Q: The most distinctive residue of this site is a lone cysteine in a loop, with a valine and an aspartate before it and two more aspartates after it. It belongs to a gammaproteobacterial universal stress protein, and the binder under discussion is an 87-residue minibinder. These are the two starting sequences.
Target: MAEYKNVLVALDVCDDNNEIITRAASLSGSAANLRLIHMVEPIYYPENYMGGLSIDLQEKSIEFARQELRHAAIKFQIPEQNCHVNLGKASSGVHAFAREHSCDLVVIGSHGKHGLQLLLGSTATAILHGANCDVLAVRIAD
Starting binder: DEERRERLRYMRQFLRDFMDRFYYRFLNRYRRRNGYFDKKSKEGKELYSALEKAEKAIEDGDFEKAEELIEELFELLIAMFRKLRKR

Folding the sequences together gives this model.
Amino acid sequence: MAEYKNVLVALDVCDDNNEIITRAASLSGSAANLRLIHMVEPIYYPENYMGGLSIDLQEKSIEFARQELRHAAIKFQIPEQNCHVNLGKASSGVHAFAREHSCDLVVIGSHGKHGLQLLLGSTATAILHGANCDVLAVRIAD
Amino acid sequence: DEERRERLRYMRQFLRDFMDRFYYRFLNRYRRRNGYFDKKSKEGKELYSALEKAEKAIEDGDFEKAEELIEELFELLIAMFRKLRKR
């Protein structure tokens, strides 16, 4: 049976990611071998507007995501260097990262509806369709 | 004038981006965990009051105040999210 050696967990830091990480760890053999990634979509404002705005929502998103990934890393004993917050669209950013690091599995979360029915959001669907490696969608209990 | 109308338009877009990136996402997580969000709770009143004040500040052209209120909203949301995570 093939063992996954380089597992990327693409997660939304606003979700409950415990089950996704646990499932990924069982497939990689250890949580310490996992890579966690959260993609932050860039915010583009007209050039002349940004000079007067004190709050940087993009930087706030990045800082929040880093803190949440650090919390997860401590909880699951994942090395901090394996936690990544990157700028870009979720699907293309995840695919680029997986290729760059030779990942053999990408693990994503999916929210179910009405019990057994699994609904894939647009981001999860895009990750599935563009992947160059195996993809596992883990159901997140509501 | 035109510059003020442009700044008003940008501040409205800024609030929309904040709502999409933080406010709705955090509230949706809260609702998934608890089944509802109580608008009459202490936290609910604080959130809606700050949001209403930020919207008014934007409409009144008090953009510095609006930014302060949005920063306050962000801190409130994060605090609520972290409490929820520990439960």
């Amino acid at each position: 049976m093939a063992e996954y050696k380089n597992v990327l967990v693409a997660l939304d830091v606003c979700d409950d990611n415990n089950e996704i990480i646990t499932r990924a760890a069982s497939l990689s053999g250890s949580a310490a071998n996992l890579r966690l990634i959260h993609m932050v979509e860039p915010i583009y404002y007209p050039e002349n507007y940004m000079g007067g705005l004190s709050i940087d929502l993009q930087e706030k998103s990045i800082e929040f995501a880093r803190q949440e990934l650090r919390h997860a890393a401590i909880k699951f004993q994942i090395p901090e260097q394996n936690c990544h917050v990157n700028l870009g669209k979720a699907s293309s950013g995840v695919h680029a990262f997986a290729r760059e690091h030779s990942c053999d599995l990408v693990v994503i979360g999916s929210h179910g509806k009405h019990g057994l029915q699994l609904l894939l959001g647009s981001t999860a669907t895009a990750i599935l369709h563009g992947a160059n490696c195996d993809v596992l969608a883990v159901r997140i209990a509501d | 004038d035109e510059e003020r109308r442009e700044r008003l338009r940008y501040m409205r877009q800024f609030l929309r981006d904040f709502m999409d990136r933080f406010y709705y996402r955090f509230l949706n997580r809260y609702r998934r965990r608890n089944g509802y969000f109580d608008k009459k709770s202490k936290e609910g009143k604080e959130l809606y009051s700050a949001l209403e004040k930020a919207e008014k500040a934007i409409e009144d052209g008090d953009f510095e105040k609006a930014e302060e209120l949005i920063e306050e909203l962000f801190e409130l949301l994060i605090a609520m999210f972290r409490k929820l995570r520990k439960r």
What does the site look like, and how far can the answers be trusted?

A: The cysteine is the target's Cys14, and its acidic neighbours are Asp12, Asp15 and Asp16. Beside that loop lies a greasier surface that includes the target's Tyr45, Tyr49, Met50, Leu53 and Leu57. The binder covers both with its helices 1 and 3. All structures and binding effects described here are computed by a prediction model, not measured in a laboratory, so whether any of these designs really binds is unknown.

Q: Start on the binder's helix 3, where Glu71 forms a salt bridge with the target's Lys60. Does binding survive arginine in place of Glu71 intact?

A: Yes, and it is predicted to improve by a wide margin, so this variant becomes the running best. Arg71 leaves Lys60, packs on the target's Leu53 and forms a salt bridge with Asp56. The new pairing suits arginine's positive charge, but the whole pose also shifts, so the gain may not come from this contact alone.

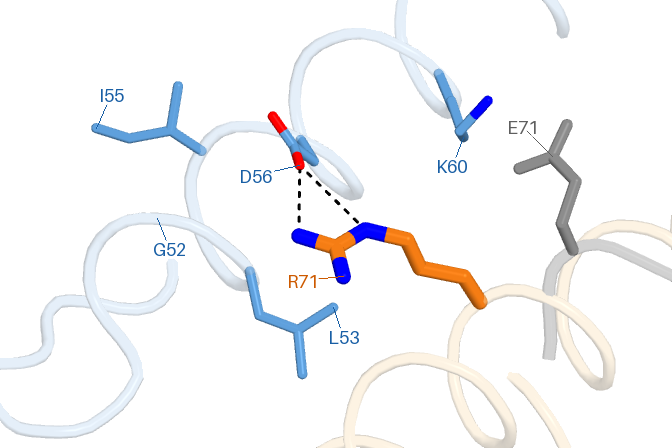
Arginine in place of the binder's Glu71, with the old side chain gray, the new one orange, and the target's Gly52, Leu53, Ile55, Asp56 and Lys60 blue. In every panel, a dashed line is a polar contact in that particular model; the description keeps to bonds found in a majority of the models.

Q: Now helix 1. Rank lysine in place of Arg32 against the running best: which binds the target more strongly?

A: The running best is predicted to bind more strongly, and it stays. Its Arg32 hydrogen-bonds to the target's His111 and forms a salt bridge with Asp142. Lys32 keeps the positive charge but reaches only the backbone of Ala141. Losing the charge pairing with Asp142 is a likely reason.

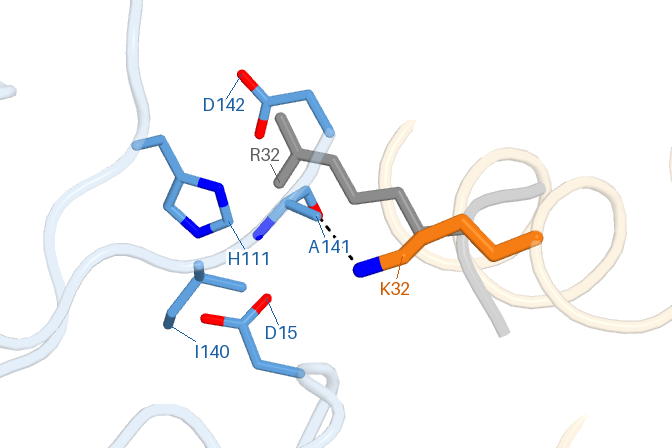
Lysine in place of the binder's Arg32, with the target's Asp15, His111, Ile140, Ala141 and Asp142.

Q: Tell me plainly whether methionine in place of Phe18, also on helix 1, helps or harms the binder's binding.

A: Neither, really, by the prediction, and the running best is kept. Phe18 packs on the target's Leu57, while Met18 makes only slight contact with it. Methionine is also hydrophobic, which may be why the swap is tolerated.

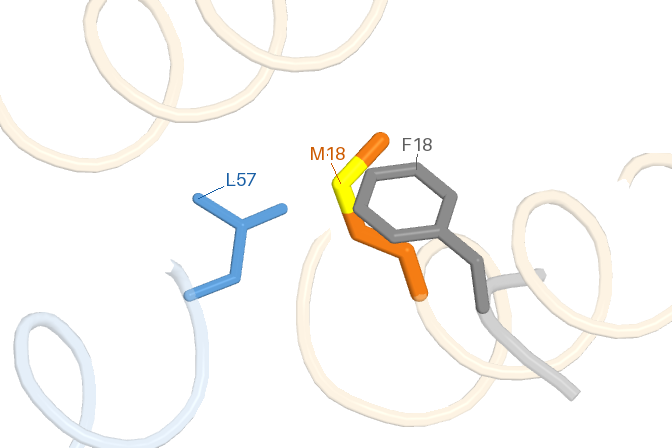
Methionine in place of the binder's Phe18, with the target's Leu57.

Q: Arg29 faces the acidic loop. Would you be so kind as to tell me whether the variant with tryptophan in place of Arg29 binds the target more tightly or more loosely than the running best does?

A: Neither; it is predicted to bind about as well, and the running best stays. Arg29 forms salt bridges with the target's Asp12 and Asp15 and packs on Cys14. Trp29 gives up both charge pairings and hydrogen-bonds to the backbone of Cys14. Elsewhere, the binder's Arg33 picks up a salt bridge with Asp16, which may compensate in part.

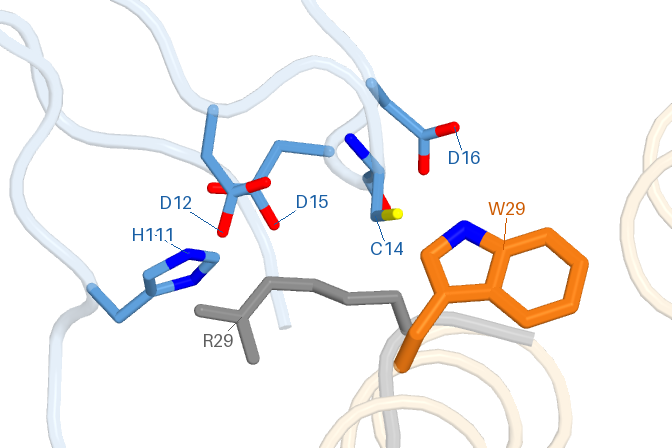
Tryptophan in place of the binder's Arg29, with the target's Asp12, Cys14, Asp15, Asp16 and His111.

Q: Next, three mutations together: aspartate in place of Glu6, phenylalanine in place of Tyr10, and asparagine in place of Arg71. Does the set compromise binding relative to the running best?

A: Yes, it is predicted to compromise it badly, so the set is dropped. Asp6 loses most of Glu6's packing on the target's Tyr49. Phe10 still packs on Tyr45 and Tyr49, but trades Pro46 for Met50. Asn71 hydrogen-bonds to Lys60, giving up Leu53 and the salt bridge with Asp56. The loss of that charge pairing may contribute, but the pose shifts and the variant cannot separate the three.

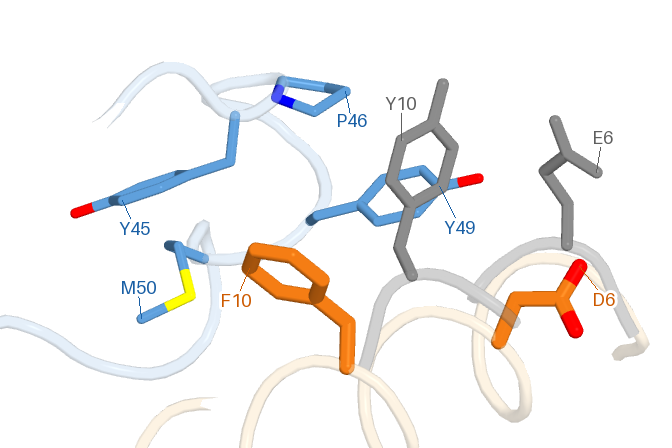
Phenylalanine in place of the binder's Tyr10 and aspartate in place of Glu6, with the target's Tyr45, Pro46, Tyr49 and Met50.

Q: Another set: phenylalanine in place of Tyr10, arginine in place of Phe26, and isoleucine in place of Glu75. Does binding survive it intact?

A: No, it is predicted to weaken severely, and the running best stands. The model cannot place this variant reliably, so there are no new contacts to read. In the running best, Tyr10 packs on the target's Tyr45, Pro46 and Tyr49, Phe26 packs on Cys14 and Phe64, and Glu75 forms a salt bridge with Lys60. Putting a charge where Phe26 packs is a plausible culprit, but the set does not isolate it.

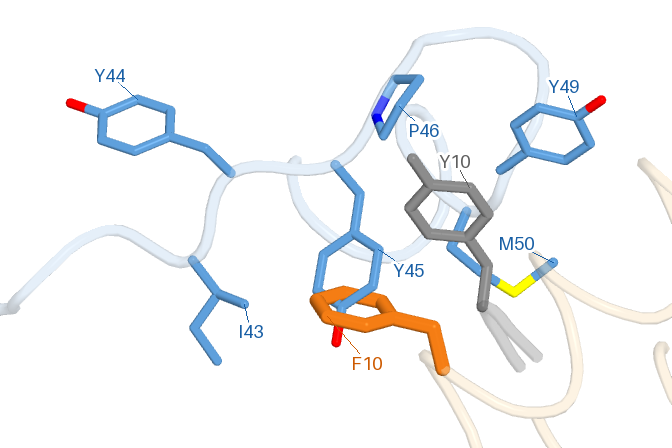
Phenylalanine in place of the binder's Tyr10, laid onto the earlier design's pose, with the target's Ile43, Tyr44, Tyr45, Pro46, Tyr49 and Met50.

Q: Rank this trio against the running best: methionine in place of Phe22, glutamine in place of Arg29, and alanine in place of Arg82. Which binds the target more strongly?

A: Neither; they are predicted to be equivalent, and the running best is kept. Met22 packs on the target's Phe64, where Phe22 only grazed Ile43 and Ser61. Gln29 loses the salt bridges with Asp12 and Asp15 but still packs on Asp15 and Asp16. Ala82 gives up a faint contact with Gln67. Gains and losses may offset each other, though the contacts don't settle it.

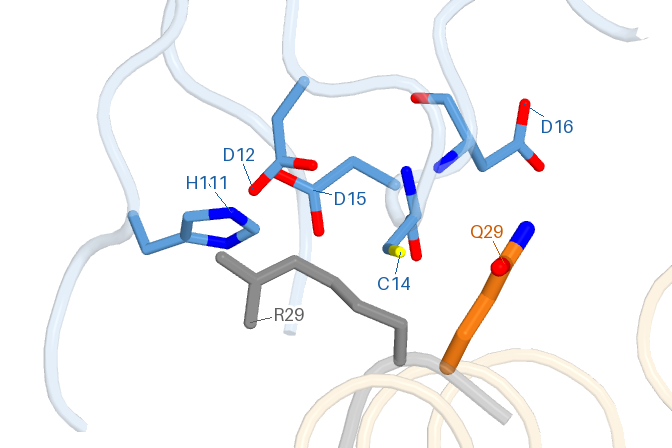
Glutamine in place of the binder's Arg29, with the target's Asp12, Cys14, Asp15, Asp16 and His111.

Q: Phe14 sits on helix 1, over the greasy surface. Tell me plainly whether proline in place of Phe14 helps or harms the binder's binding.

A: It is predicted to harm it, so Phe14 stays. Phe14 packs on the target's Tyr45, Met50, Leu53, Ser54 and Leu57, and its backbone hydrogen-bonds to Tyr45. Pro14 keeps only the packing on Tyr45, Met50 and Leu53. A smaller side chain that also fits poorly within a helix is a reasonable explanation.

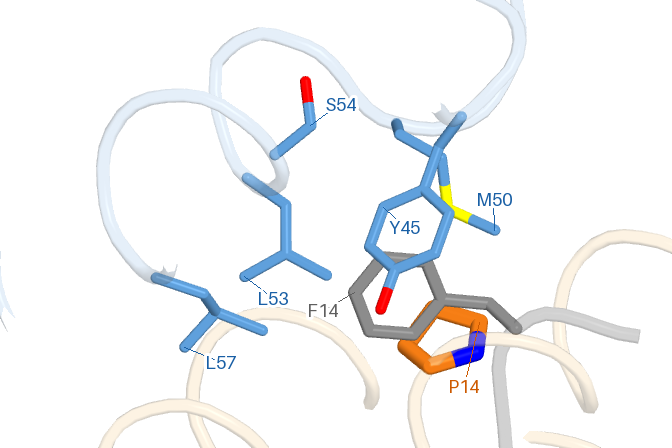
Proline in place of the binder's Phe14, with the target's Tyr45, Met50, Leu53, Ser54 and Leu57.

Q: Back to helix 3. Would you be so kind as to tell me whether the variant with isoleucine in place of Glu67 binds the target more tightly or more loosely than the running best does?

A: Neither; the prediction has it binding about as well, and the running best stays. Both Glu67 and Ile67 pack on the target's Met50 and Leu53. Those partners are hydrophobic, so isoleucine plausibly suits them without needing the original charge.

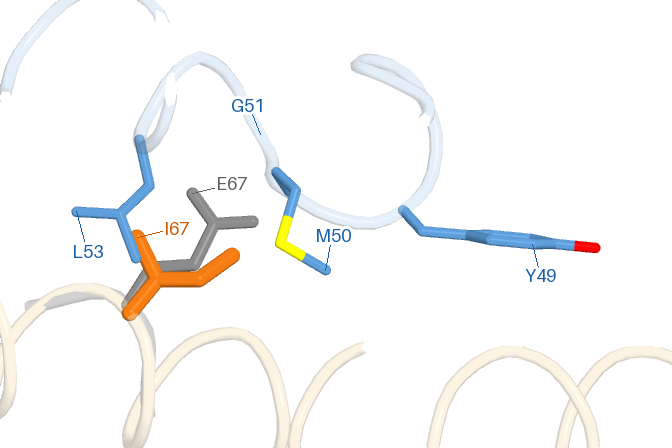
Isoleucine in place of the binder's Glu67, with the target's Tyr49, Met50, Gly51 and Leu53.

Q: Does glutamate in place of Asp17, on helix 1, compromise binding relative to the running best?

A: No, it is predicted to match it, and Asp17 is retained. Either residue packs on the target's Ile43 and hydrogen-bonds to Tyr45. The two share the same charge, which probably explains the similar result.

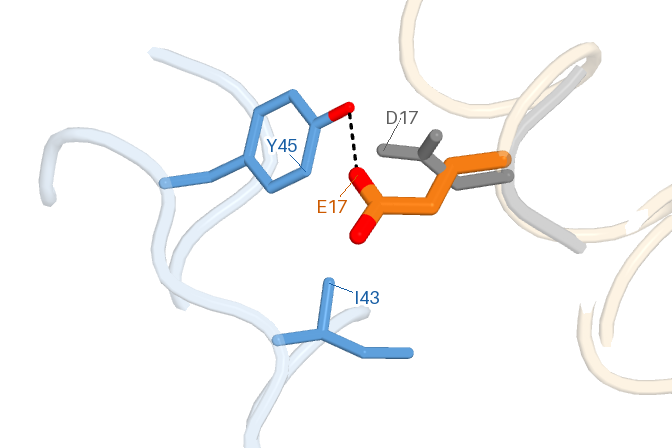
Glutamate in place of the binder's Asp17, with the target's Ile43 and Tyr45.

Q: Tyr10 has so far changed only in company. Does binding survive phenylalanine in place of Tyr10 intact when it is the sole mutation?

A: Yes, intact, according to the prediction, though with no gain to carry forward. Phe10 packs on the target's Tyr45, Pro46 and Tyr49, just as Tyr10 does. The aromatic ring seems to be what matters, not the hydroxyl. This mutation alone therefore does not account for the severe losses of the two sets that contained it.

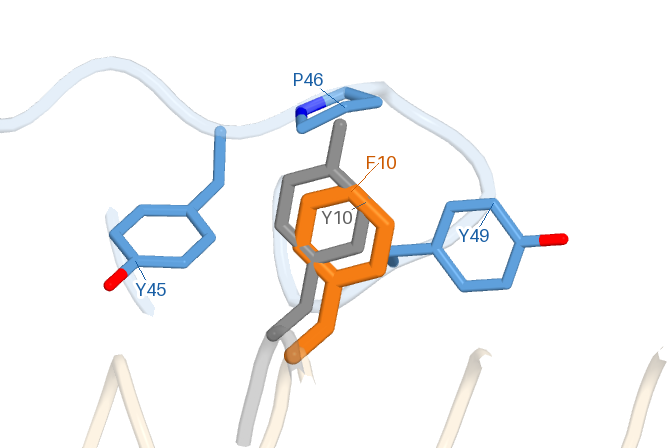
Phenylalanine in place of the binder's Tyr10, with the target's Tyr45, Pro46 and Tyr49.

Q: Rank methionine in place of Arg25, on helix 1, against the running best: which binds the target more strongly?

A: The running best is predicted to bind more strongly, so Arg25 remains. It forms a salt bridge with the target's Asp12, whereas Met25 packs on Cys14. An uncharged side chain cannot replace that pairing, which likely costs more than the new packing returns.

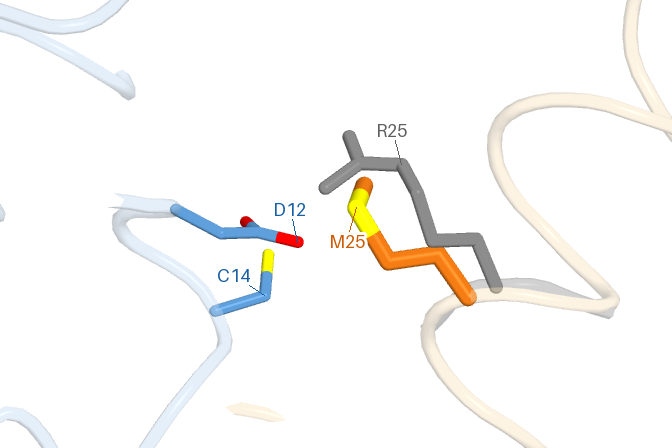
Methionine in place of the binder's Arg25, with the target's Asp12 and Cys14.

Q: Tell me plainly whether glutamate in place of Phe14 helps or harms the binder's binding.

A: It is predicted to harm it greatly, and the running best is unchanged. Of Phe14's broad packing, Glu14 keeps only the contact with the target's Tyr45, and the pose shifts. A charged side chain is probably a poor match for a surface built around Met50, Leu53 and Leu57.

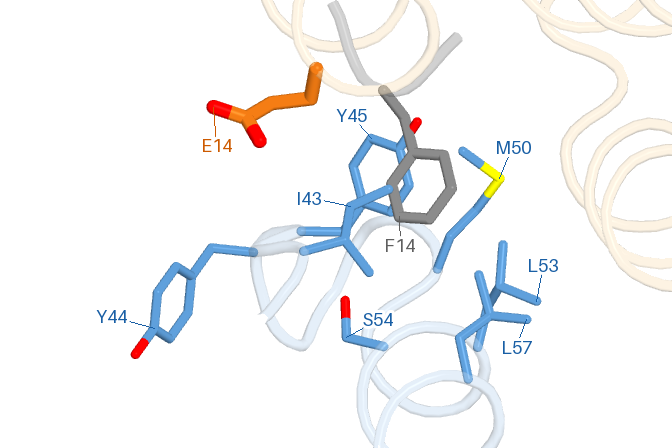
Glutamate in place of the binder's Phe14, with the target's Ile43, Tyr44, Tyr45, Met50, Leu53, Ser54 and Leu57.

Q: Would you be so kind as to tell me whether the variant with alanine in place of Arg29 binds the target more tightly or more loosely than the running best does?

A: Neither; its predicted binding is about the same, and the running best stays. Ala29 packs on the target's Cys14 but has no salt bridge with Asp12 or Asp15. Because alanine, like tryptophan, is tolerated here, the charge at this position appears dispensable while the neighbouring arginines remain.

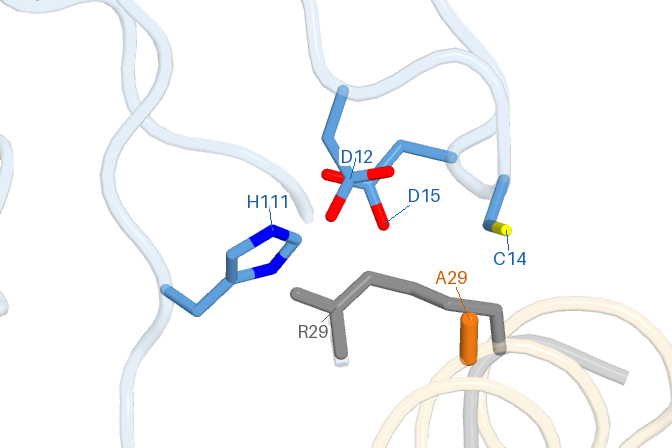
Alanine in place of the binder's Arg29, with the target's Asp12, Cys14, Asp15 and His111.

Q: Does lysine in place of Glu67 compromise binding relative to the running best?

A: Yes, it is predicted to compromise it, so Glu67 is kept. Lys67 still packs on the target's Leu53 and gains a hydrogen bond to the backbone of Gly51, but it loses Met50. The contacts do not clearly explain the drop.

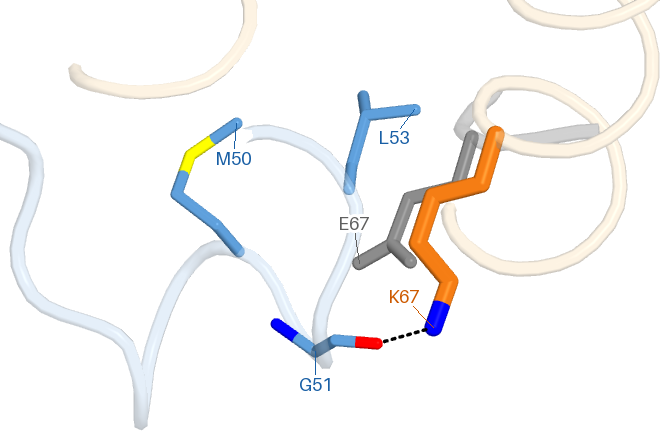
Lysine in place of the binder's Glu67, with the target's Met50, Gly51 and Leu53.

Q: Does binding survive valine in place of Ile70, on helix 3, intact?

A: Yes, intact, by the prediction, and the running best carries on as before. Val70 packs on the target's Leu53, as Ile70 does. The two are similar hydrophobic side chains, so the small trim in size probably matters little.

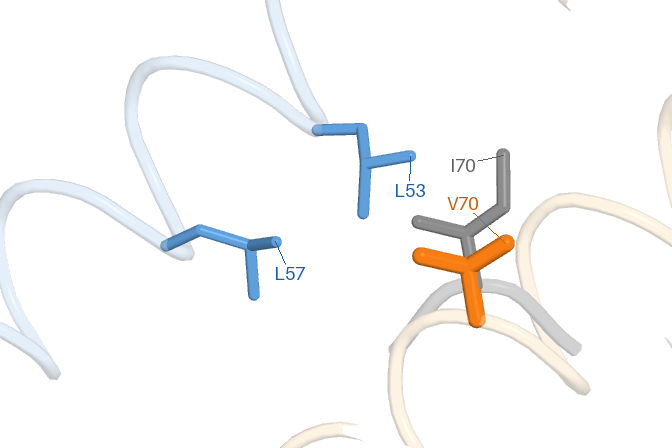
Valine in place of the binder's Ile70, with the target's Leu53 and Leu57.

Q: Rank asparagine in place of Arg33, at the edge of the acidic loop, against the running best: which binds the target more strongly?

A: The running best is predicted to bind more strongly, and it is kept. Arg33 makes only light contact with the target's Val13, Cys14, Asp15 and Asp16, and Asn33 makes no lasting contact at all. Removing a positive charge beside these aspartates may explain the loss.

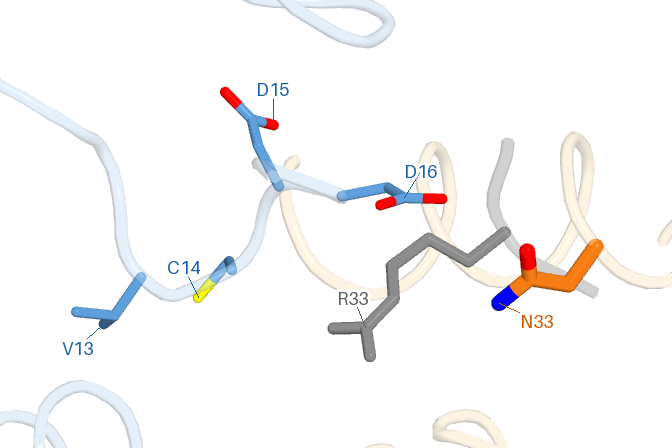
Asparagine in place of the binder's Arg33, with the target's Val13, Cys14, Asp15 and Asp16.

Q: Three more together: asparagine in place of Asp17, tyrosine in place of Phe22, and lysine in place of Arg82. Tell me plainly whether they help or harm the binder's binding.

A: They are predicted to help, and the variant becomes the running best. Tyr22 packs on the target's Cys14 and hydrogen-bonds to Ser61, where Phe22 had little contact. Lys82 hydrogen-bonds to Gln67. Asn17, by contrast, nearly loses Ile43 and Tyr45. The added polar contacts may contribute, but the three are not separated, so none earns the credit alone.

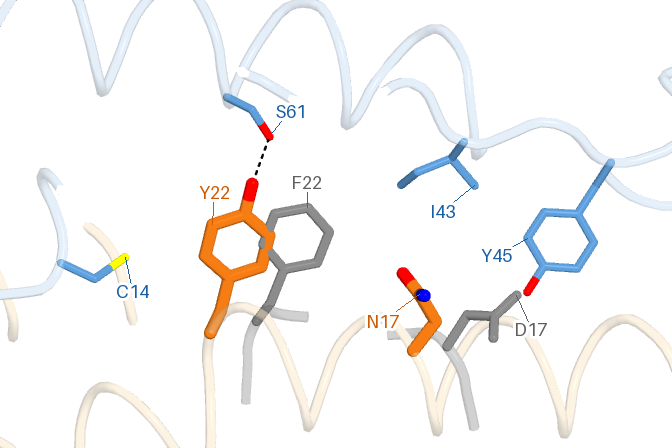
Asparagine in place of the binder's Asp17 and tyrosine in place of Phe22, with the target's Cys14, Ile43, Tyr45 and Ser61.

Q: On that new running best, take threonine in place of Phe14, lysine in place of Glu67, and phenylalanine in place of Arg85. Would you be so kind as to tell me whether this variant binds the target more tightly or more loosely than the running best does?

A: Far more loosely, by the prediction, so it is set aside. Thr14 packs only on the target's Met50. Lys67 keeps Leu53 and adds the backbone of Gly51. Phe85 gives up Arg85's salt bridge with Glu68 and its contacts with His71, packing on Cys14, Asp15 and Asp16 instead. Threonine's small size probably hurts, but the set does not say how much each mutation costs.

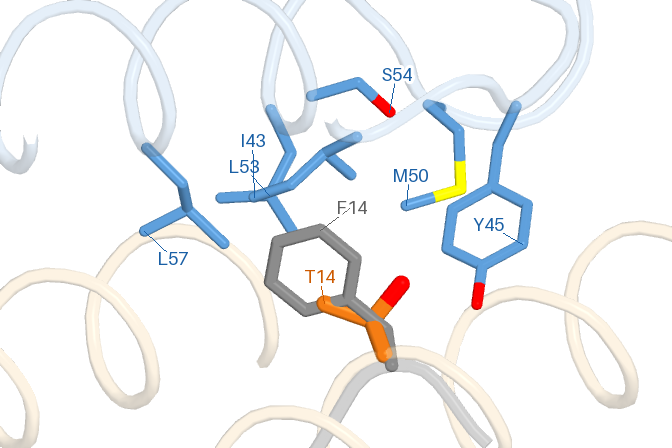
Threonine in place of the binder's Phe14, with the target's Ile43, Tyr45, Met50, Leu53, Ser54 and Leu57.

Q: Which design ends up best, then?

A: The one carrying arginine at 71, asparagine at 17, tyrosine at 22 and lysine at 82. It is predicted to bind far better than the starting design.
Final binder: DEERRERLRYMRQFLRNFMDRYYYRFLNRYRRRNGYFDKKSKEGKELYSALEKAEKAIEDGDFEKAEELIRELFELLIAMFKKLRKR

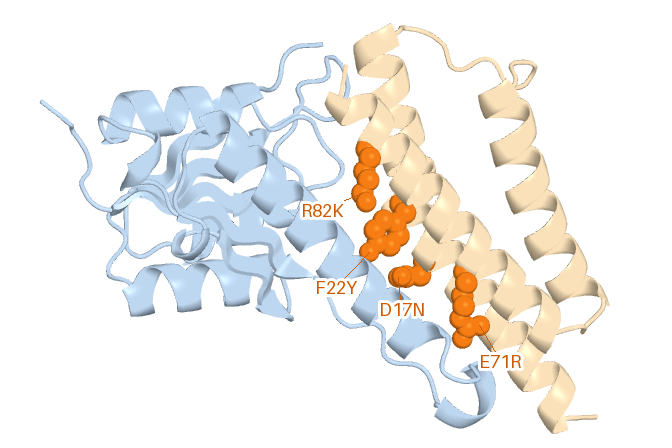
The whole final complex, with the target pale blue, the binder pale orange, and the side chains that differ from the start as orange spheres.

Q: So what does this target want from a binder?

A: The predictions favor a large hydrophobic side chain at binder position 14, over the target's Tyr45, Met50, Leu53 and Leu57. Proline weakens binding there and glutamate does so severely; threonine fits the pattern, though it was tested only in a set. Position 10 wants an aromatic ring, and phenylalanine serves as well as tyrosine. Positions 18 and 70 tolerate a modest hydrophobic swap.

Facing the acidic loop, the predictions favor arginine at 25 and 33, and at 32 even lysine falls short. Position 29 is forgiving. On helix 3, arginine at 71 is strongly favored over glutamate, near the target's Asp56. Position 67 accepts glutamate or isoleucine, but lysine is best avoided.

Some lessons stay tentative. Tyrosine at 22, lysine at 82 and asparagine at 17 are favored only as a group, and the warnings against arginine at 26 and phenylalanine at 85 come from sets that mix several mutations.